# A nanobody against the helix and strand surface of TsaE

The surface this nanobody covers on TsaE combines a helix, a short β-strand and neighbouring loops. The helix displays leucines among acidic side chains, so oily and charged groups lie close together. The target, from Bacteria candidate phyla, is a protein of tRNA threonylcarbamoyladenosine biosynthesis.

Target sequence: MIPDFTMKRKTKNARETKALAKQILKNHPKHKIWLLYGDLGAGKTTFVKGLGRALGLRESQIKSPTFTFVVEFEPLIHYDLYRLDALDDLTLELLNEHLATGKRVVIEWPEKIERHLTLPHLKIRFSHEGGDQRSIEIS

Starting nanobody: QVQLVESGGGLVQAGGSLRLSCAASGSIDNFLALGWYRQAPGKQRELVAAIILRRKLRYADSVKGRFTLSRDNAKNTVYLQMNSLKPEDTAVYYCNVLINGRYWGQGTQVTVSS

Predicted structure:
């Protein structure tokens, strides 16, 4: 049984947001699926850069795949569903095949697919707090 | 980056067979999805058959058991063997790959006469 809990953090800048991703990875090693909620510019892709770095990727490799909706790296599969107008069966099958690999999957804008996830996952919500500050809620 | 060229379409009598080919001009080794769609006049484009993550085959229910998707890695080519063709299979067939974007061929016409 995987415990379900809520944790809140505030970050002052991009460096702290990236560092938080590493901390969460350390504290939740069994949660392979991370769902990232929040508006444009709320820190989701910055957070993924921190996660990718913790997994051995260069930060320069990590950009939100808004146009292609998904990018595969060896340690990490990165989805961005912002431009997905409708959920279709092929998108769900691709996601399920990625989940079956056991690789870590991070999904930006997960609203359309969250109801279809049966595996344990983290929900991470990003909000602006003024300037470079962010509020990040993990559950 | 990736160009796809379809071939093998044509006119065939019901019950007949055709083999469609799709040659890729760039690397598709890391494709996420690769296969065939079709569009009949006045209808929406629909998935016919696909290889997902280089291993899982998916077929539309309407073609299952009649169509076979296969791949020649050395020739960078995907094939659609279409058997027991019906007039309802008449459509333009499009090759498609999802890799670092979605790429389409220009289509090949398949016409099945009764």
């Amino acid at each position: 049984m995987i415990p379900d809990f809520t944790m809140k953090r505030k970050t002052k800048n991009a460096r702290e947001t990236k560092a938080l991703a590493k901390q969460i990875l350390k504290n939740h090693p069994k949660h392979k699926i991370w769902l990232l909620y929040g508006d444009l510019g709320a820190g989701k892709t910055t957070f993924v850069k921190g996660l990718g770095r913790a997994l051995g990727l260069r930060e320069s490799q990590i950009k939100s795949p808004t146009f292609t909706f998904v990018v595969e790296f060896e340690p990490l599969i990165h989805y961005d569903l912002y431009r997905l107008d409708a959920l279709d069966d092929l998108t769900l099958e691709l996601l399920n095949e990625h989940l079956a690999t056991g690789k870590r999957v991070v999904i930006e804008w997960p609203e359309k697919i969250e109801r279809h996830l049966t595996l344990p996952h983290l929900k991470i919500r990003f909000s602006h707090e003024g300037g470079d500050q962010r509020s990040i809620e993990i559950s | 980056q990736v160009q796809l060229v379809e071939s093998g379409g044509g006119l065939v009598q019901a019950g007949g067979s055709l083999r469609l080919s799709c040659a890729a001009s760039g690397s598709i080794d890391n494709f996420l999805a690769l296969g065939w769609y079709r569009q009949a006049p006045g209808k929406q484009r629909e998935l016919v058959a696909a290889i997902i993550l280089r291993r899982k085959l998916r077929y539309a229910d309407s073609v299952k058991g009649r169509f076979t998707l296969s791949r020649d890695n050395a020739k960078n080519t995907v094939y659609l063997q279409m058997n027991s063709l019906k007039p309802e299979d008449t459509a333009v067939y499009y090759c498609n790959v999802l890799i670092n974007g979605r790429y389409w061929g220009q289509g090949t016409q398949v016409t099945v006469s009764s």

All structures and changes in binding described here are computed, not measured. Residues are numbered sequentially along each chain, without an antibody numbering scheme. Every mutation is in the nanobody, and each variant is compared with the working design, the best so far.

## Leu53Phe and Arg58Lys

In CDR2, Leu53 rests against Leu94, Glu97 and His98 of the target helix, while Arg58 forms salt bridges with the target's Asp89 and Glu93. With phenylalanine and lysine in their places, predicted affinity falls. No reliable pose emerges, so neither mutation can be singled out, and the starting sequence remains the working design.

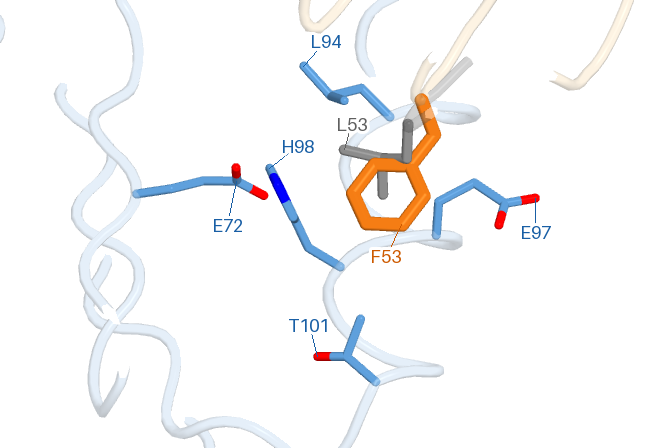
Leu53Phe near target Leu94, Glu97 and His98, with the old side chain gray, the new one orange and target residues blue. Dashes in these pictures mark polar contacts in a single prediction; a bond that most other predictions lack is treated as absent in the text.

## Leu32Tyr and Asn100Gly

Leu32 in CDR1 contacts the target's Glu72 and Leu94, and Asn100 in CDR3 only grazes target Thr68. Predicted affinity rises with this pair, and both mutations are carried forward.

Tyr32 adds contact with target Val70 and a hydrogen bond to the Glu72 backbone, while Gly100 still just brushes Thr68. Elsewhere, the nanobody's Tyr37, Leu47 and Asn96 engage target Asp89 and Leu90, although Arg58 loses its bridge to Asp89. The nanobody seems to settle differently, and either mutation could be responsible.

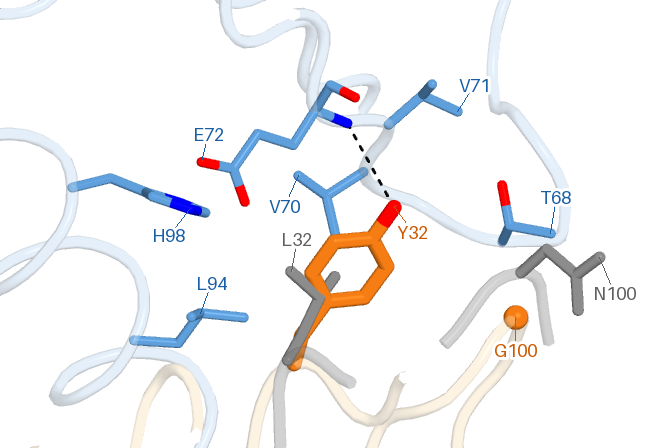
Leu32Tyr and Asn100Gly with target Thr68, Val70, Glu72 and Leu94.

## Arg58Leu

Arg58 now lies against target Glu93 and pairs with its charge. Replacing it with leucine leaves predicted binding about the same. Leucine keeps the contact without the salt bridge, which suggests that this charge pair contributes little. The working design retains arginine.

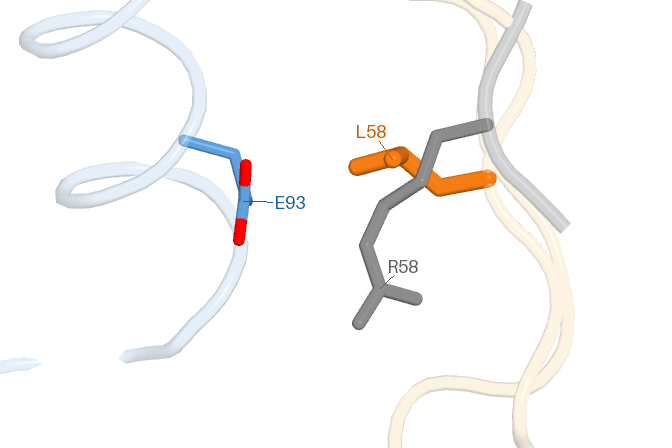
Arg58Leu beside target Glu93.

## Asn96Gln

Asn96, at the base of CDR3, touches the target's Leu90. Glutamine is longer by a methylene group, and predicted affinity increases greatly.

Gln96 keeps the Leu90 contact and donates a hydrogen bond to target Asp88, while the nanobody's Arg102 gains contact with target Phe69 and Leu84. The new side chain probably fits this space better and may help seat CDR3. It joins the working design.

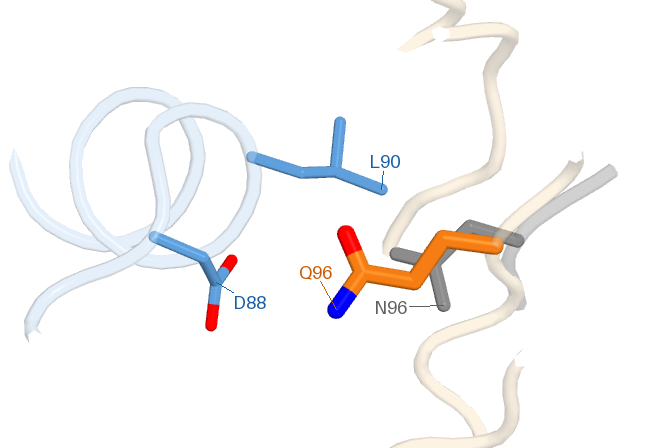
Asn96Gln with target Asp88 and Leu90.

## Gly101Asn

Gly101 in CDR3 lightly touches the target's Thr68 and Phe69. With asparagine here, predicted binding is much weaker.

Asn101 meets target Phe67 and hydrogen-bonds to its backbone, but the nanobody's Tyr37, Leu47 and Gln96 lose interactions with target Asp89 and Leu90. The added side chain may pull the binder away from the start of the helix, so glycine stays.

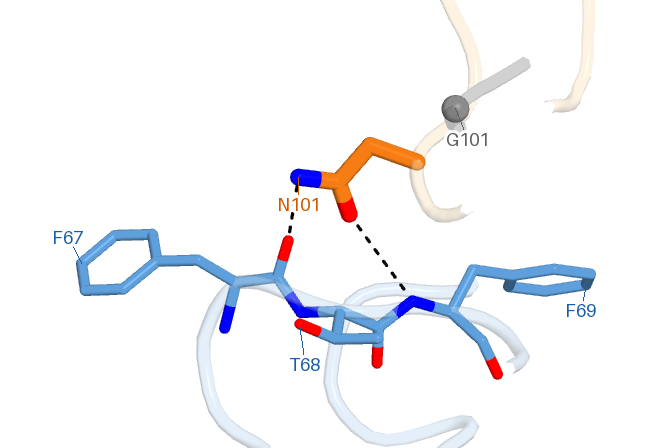
Gly101Asn beside target Phe67, Thr68 and Phe69.

## Tyr32Leu

Tyr32 spans the target's Val70, Glu72 and Leu94. Restoring the original leucine makes little difference to predicted affinity.

Leu32 gives up Val70 but holds the other contacts, so an aromatic ring appears unnecessary. This hints that Asn100Gly mattered more in the earlier pair, although the background has since changed. Tyrosine is retained.

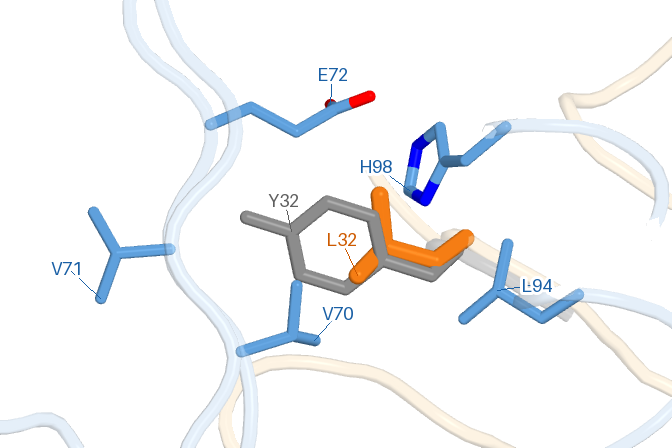
Tyr32Leu with target Val70, Glu72 and Leu94.

## Leu98Met

Leu98 in CDR3 sits in a hydrophobic cluster with the target's Phe69, Leu90 and Leu94. Predicted affinity decreases when it becomes methionine.

Met98 still meets Phe69 and Leu90 but trades Leu94 for Thr91. A flexible, unbranched chain probably fills this space less snugly than a branched one, and the mutation is dropped.

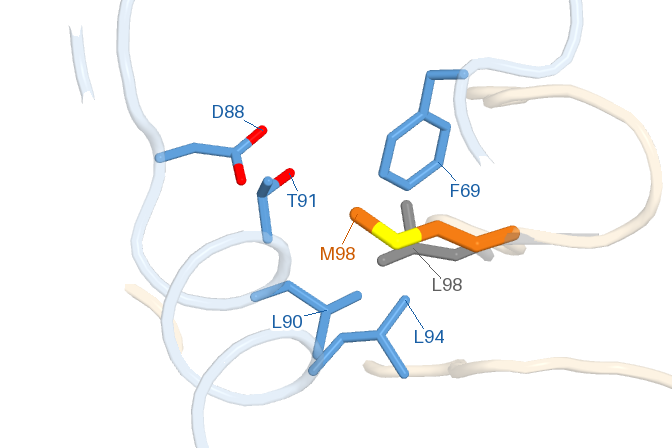
Leu98Met among target Phe69, Leu90, Thr91 and Leu94.

## Gln96Ile

Gln96 hydrogen-bonds to target Asp88 and leans on Leu90. With nonpolar isoleucine, predicted binding is essentially unchanged.

Ile96 keeps only the Leu90 contact, while the nanobody's Ile52 also reaches Leu90 and Gly100 gains a backbone bond to target Phe69. The Asp88 bond is thus apparently replaceable, and fit may matter more than polarity. Glutamine remains in place.

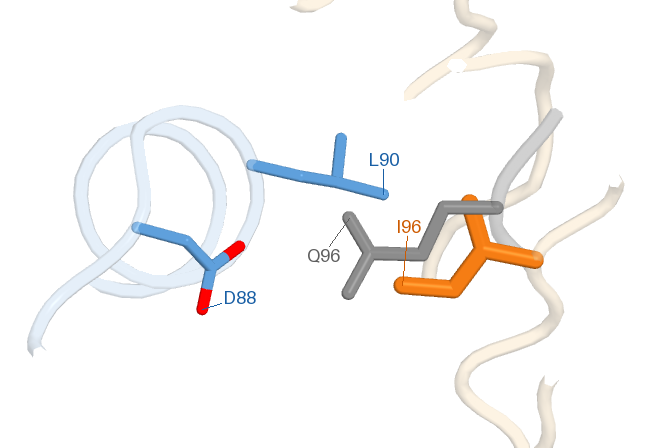
Gln96Ile beside target Asp88 and Leu90.

## Gly35Met

Gly35, at the end of CDR1, makes only glancing contact with target Leu90. Methionine is substituted, and predicted affinity falls sharply. The complex cannot be modelled with confidence. One plausible explanation is that the absence of a side chain leaves room for Leu90, so glycine is kept.

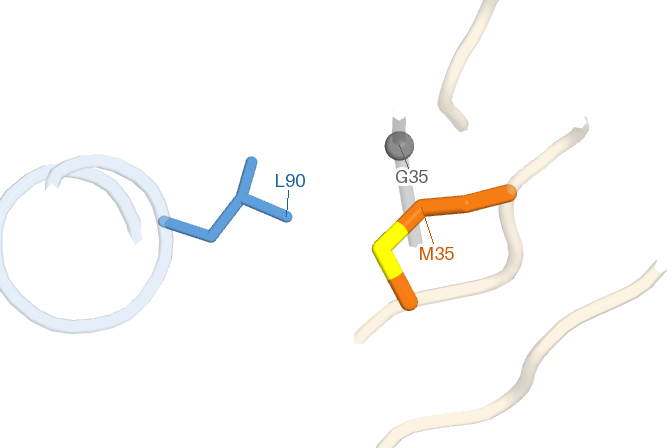
Gly35Met near target Leu90.

## Gly35Tyr and Arg58Asn

This variant puts tyrosine at Gly35, next to target Leu90, and asparagine at Arg58, the partner of target Glu93. Predicted binding is far weaker, again without a dependable pose.

The mutations are not tested separately. Bulk at position 35 is the likelier cause, since methionine there is similarly costly while position 58 tolerates leucine. Neither is adopted.

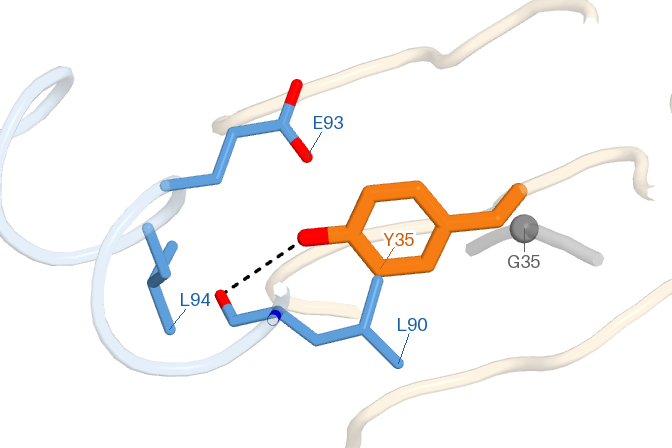
Gly35Tyr with target Leu90, Glu93 and Leu94.

## Leu98Ile

Leu98, bordered by the target's Phe69, Leu90 and Leu94, is exchanged for its isomer. Predicted affinity increases.

Ile98 has the same partners, but its surroundings change. The nanobody's Ala33 reaches target Leu94, and Gly100 forms backbone hydrogen bonds with target Phe69 and Val70, while Arg102 leaves target Leu84. Isoleucine branches nearer the main chain and favors extended conformations, which may align CDR3 with the target strand. It enters the working design.

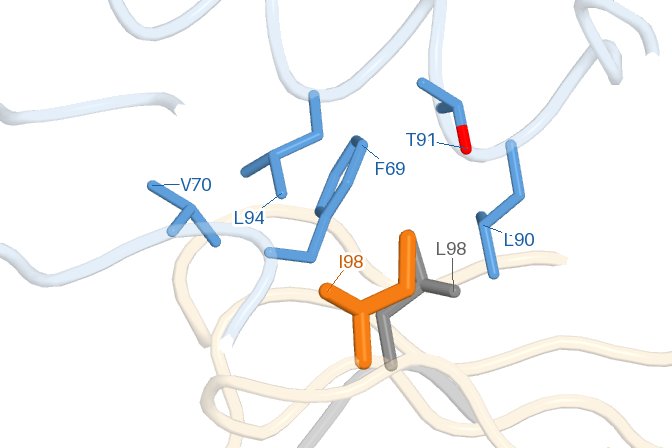
Leu98Ile among target Phe69, Val70, Leu90 and Leu94.

## Tyr32Trp

Tyr32 now covers target Val70, Val71, Glu72 and Leu94 and hydrogen-bonds to the Glu72 backbone. With tryptophan, predicted affinity falls.

The larger ring reaches target His98 but loses Val71 and the hydrogen bond. Gly100 also loses its backbone pairing, and Ala33 no longer meets Leu94. Because the smaller leucine is tolerated, excess bulk is a likelier cause than the missing hydroxyl. Tyrosine stays.

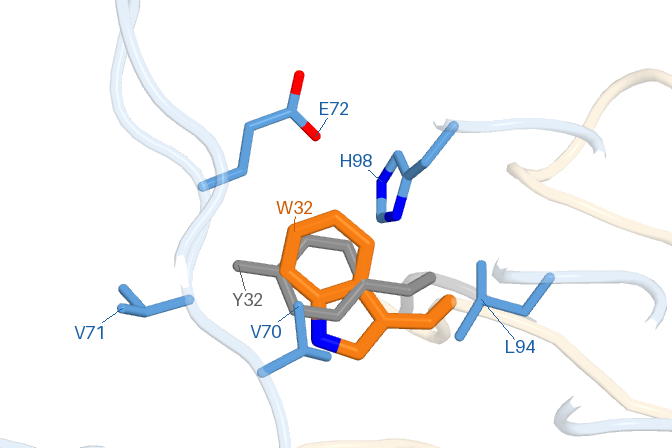
Tyr32Trp with target Val70, Val71, Glu72, Leu94 and His98.

## Arg58His

Arg58 retains its salt bridge with target Glu93. Changing it to histidine holds predicted affinity roughly level. His58 hardly reaches the glutamate, further evidence that this bridge is dispensable, and the working design is unaltered.

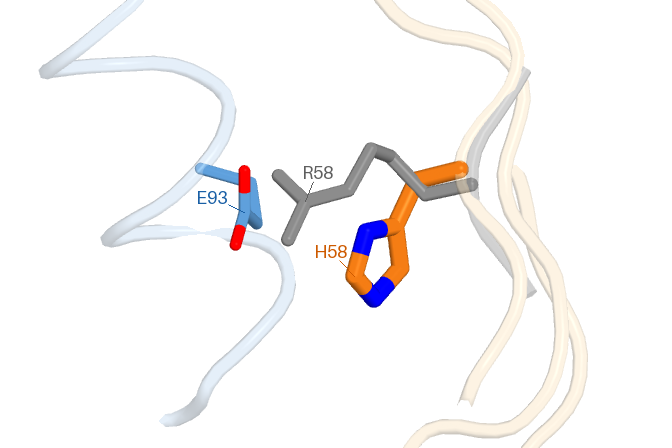
Arg58His beside target Glu93.

## Leu34Phe

Leu34 in CDR1 has only marginal contact with target Leu90. Predicted binding is about as strong with phenylalanine. The ring is equally remote from the target, probably because this side chain points into the nanobody's core. The mutation is not kept.

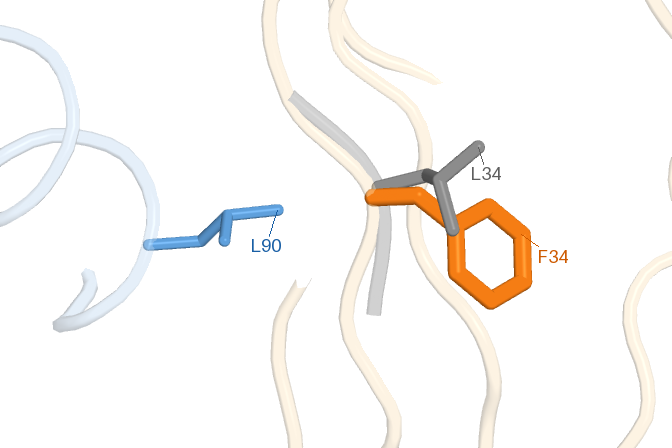
Leu34Phe near target Leu90.

## Ala50Val and Arg102Asn

Ala50 in CDR2 skims target Leu90. Arg102 in CDR3 lies against target Phe69, forms a salt bridge with Asp88 and hydrogen-bonds to Thr91. Together, valine and asparagine produce no clear change in predicted affinity.

Val50 makes fuller contact with Leu90, whereas Asn102 keeps only Phe69. A packing gain may offset the lost polar bonds, or both changes may be minor. Neither is carried forward.

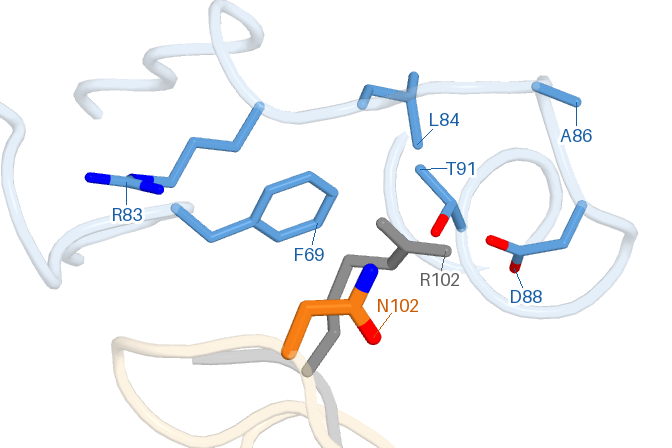
Arg102Asn with target Phe69, Asp88 and Thr91.

## Gln96Phe

Gln96, which contacts target Asp88 and Leu90, is replaced by phenylalanine. Predicted affinity decreases steeply.

Phe96 still touches Leu90 and lacks the Asp88 bond, but the same is true of the tolerated isoleucine. The contacts alone therefore do not explain the result, and the rigid ring may simply be too large. Glutamine is retained.

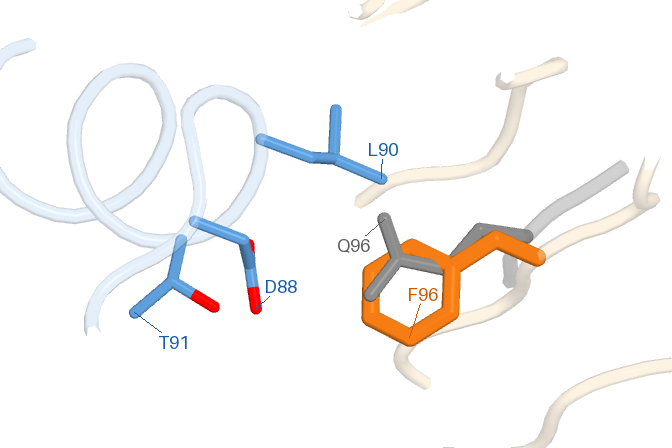
Gln96Phe with target Asp88, Leu90 and Thr91.

## Leu34Ile

Leu34, on the fringe of target Leu90, becomes isoleucine. Predicted affinity stays much the same.

Ile34 likewise scarcely meets the target. The nanobody's Ile98 and Arg102 pick up contacts and Ala33 loses its contact with target Leu94, with no evident net benefit. Leucine remains.

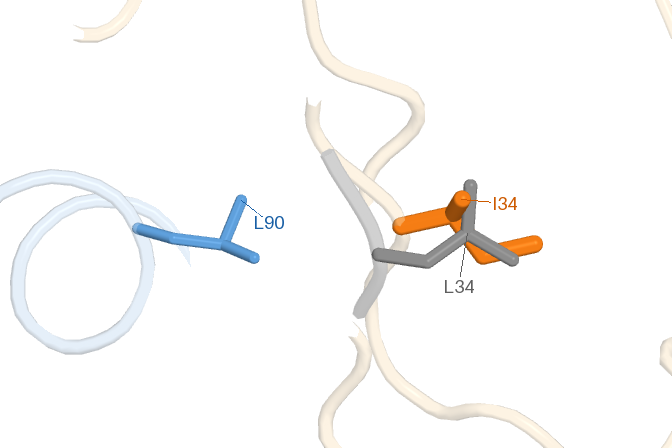
Leu34Ile near target Leu90.

## Gly100Ala

Gly100 pairs its backbone with those of target Phe69 and Val70. When a methyl group is added to make alanine, predicted binding is weaker.

Ala100 touches target Thr68, but the backbone bonds disappear, as does the contact of the nanobody's Ala33 with target Leu94. Glycine probably permits a close approach or a backbone conformation that alanine and the original asparagine disfavor, and it is kept.

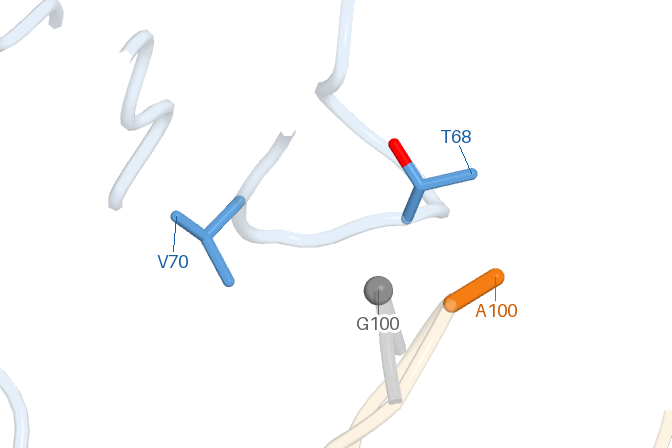
Gly100Ala with target Thr68 and Val70.

## The resulting design

The best design carries Leu32Tyr, Asn96Gln, Leu98Ile and Asn100Gly. Its predicted binding is much stronger than that of the starting nanobody, and its interface is modelled with confidence.

Final sequence: QVQLVESGGGLVQAGGSLRLSCAASGSIDNFYALGWYRQAPGKQRELVAAIILRRKLRYADSVKGRFTLSRDNAKNTVYLQMNSLKPEDTAVYYCQVIIGGRYWGQGTQVTVSS

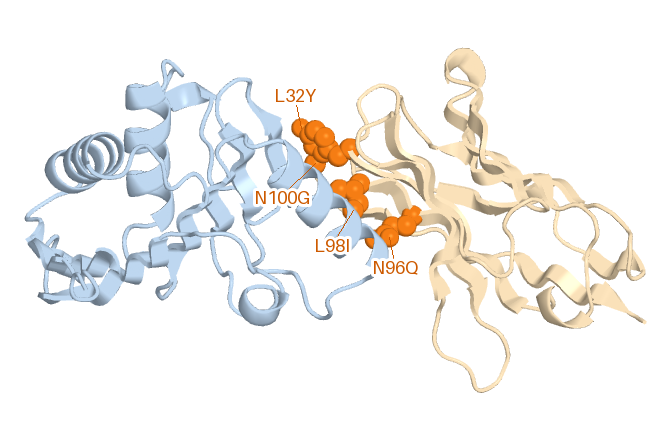
The whole final complex, with the target pale blue, the nanobody pale orange and side chains that differ from the start as orange spheres.

## What this surface asks of a binder

The predictions favor a close fit around the target's Phe69, Leu90 and Leu94. At nanobody position 98 they prefer a branched aliphatic side chain, with isoleucine ahead of leucine and methionine behind. Position 96 does well with glutamine or isoleucine, and position 32 with tyrosine or leucine. Glycine is favored at 100, where the backbone pairs with the target, and at 35 and 101.

In the model, framework residues Tyr37 and Leu47 enclose target Leu90, while Ile52, Leu53 and Lys56 follow the helix, the lysine pairing with target Glu97. None of these is varied alone, so their requirements remain uncertain. Position 34 accepts other hydrophobic residues, and the salt bridge from 58 appears optional.

The predictions chiefly disfavor misplaced bulk: methionine or tyrosine at 35, phenylalanine at 96, tryptophan at 32, and even modest side chains at 100 and 101. A new contact appears to be worth little here if it disturbs the packing on Leu90 or the backbone pairing along the target strand.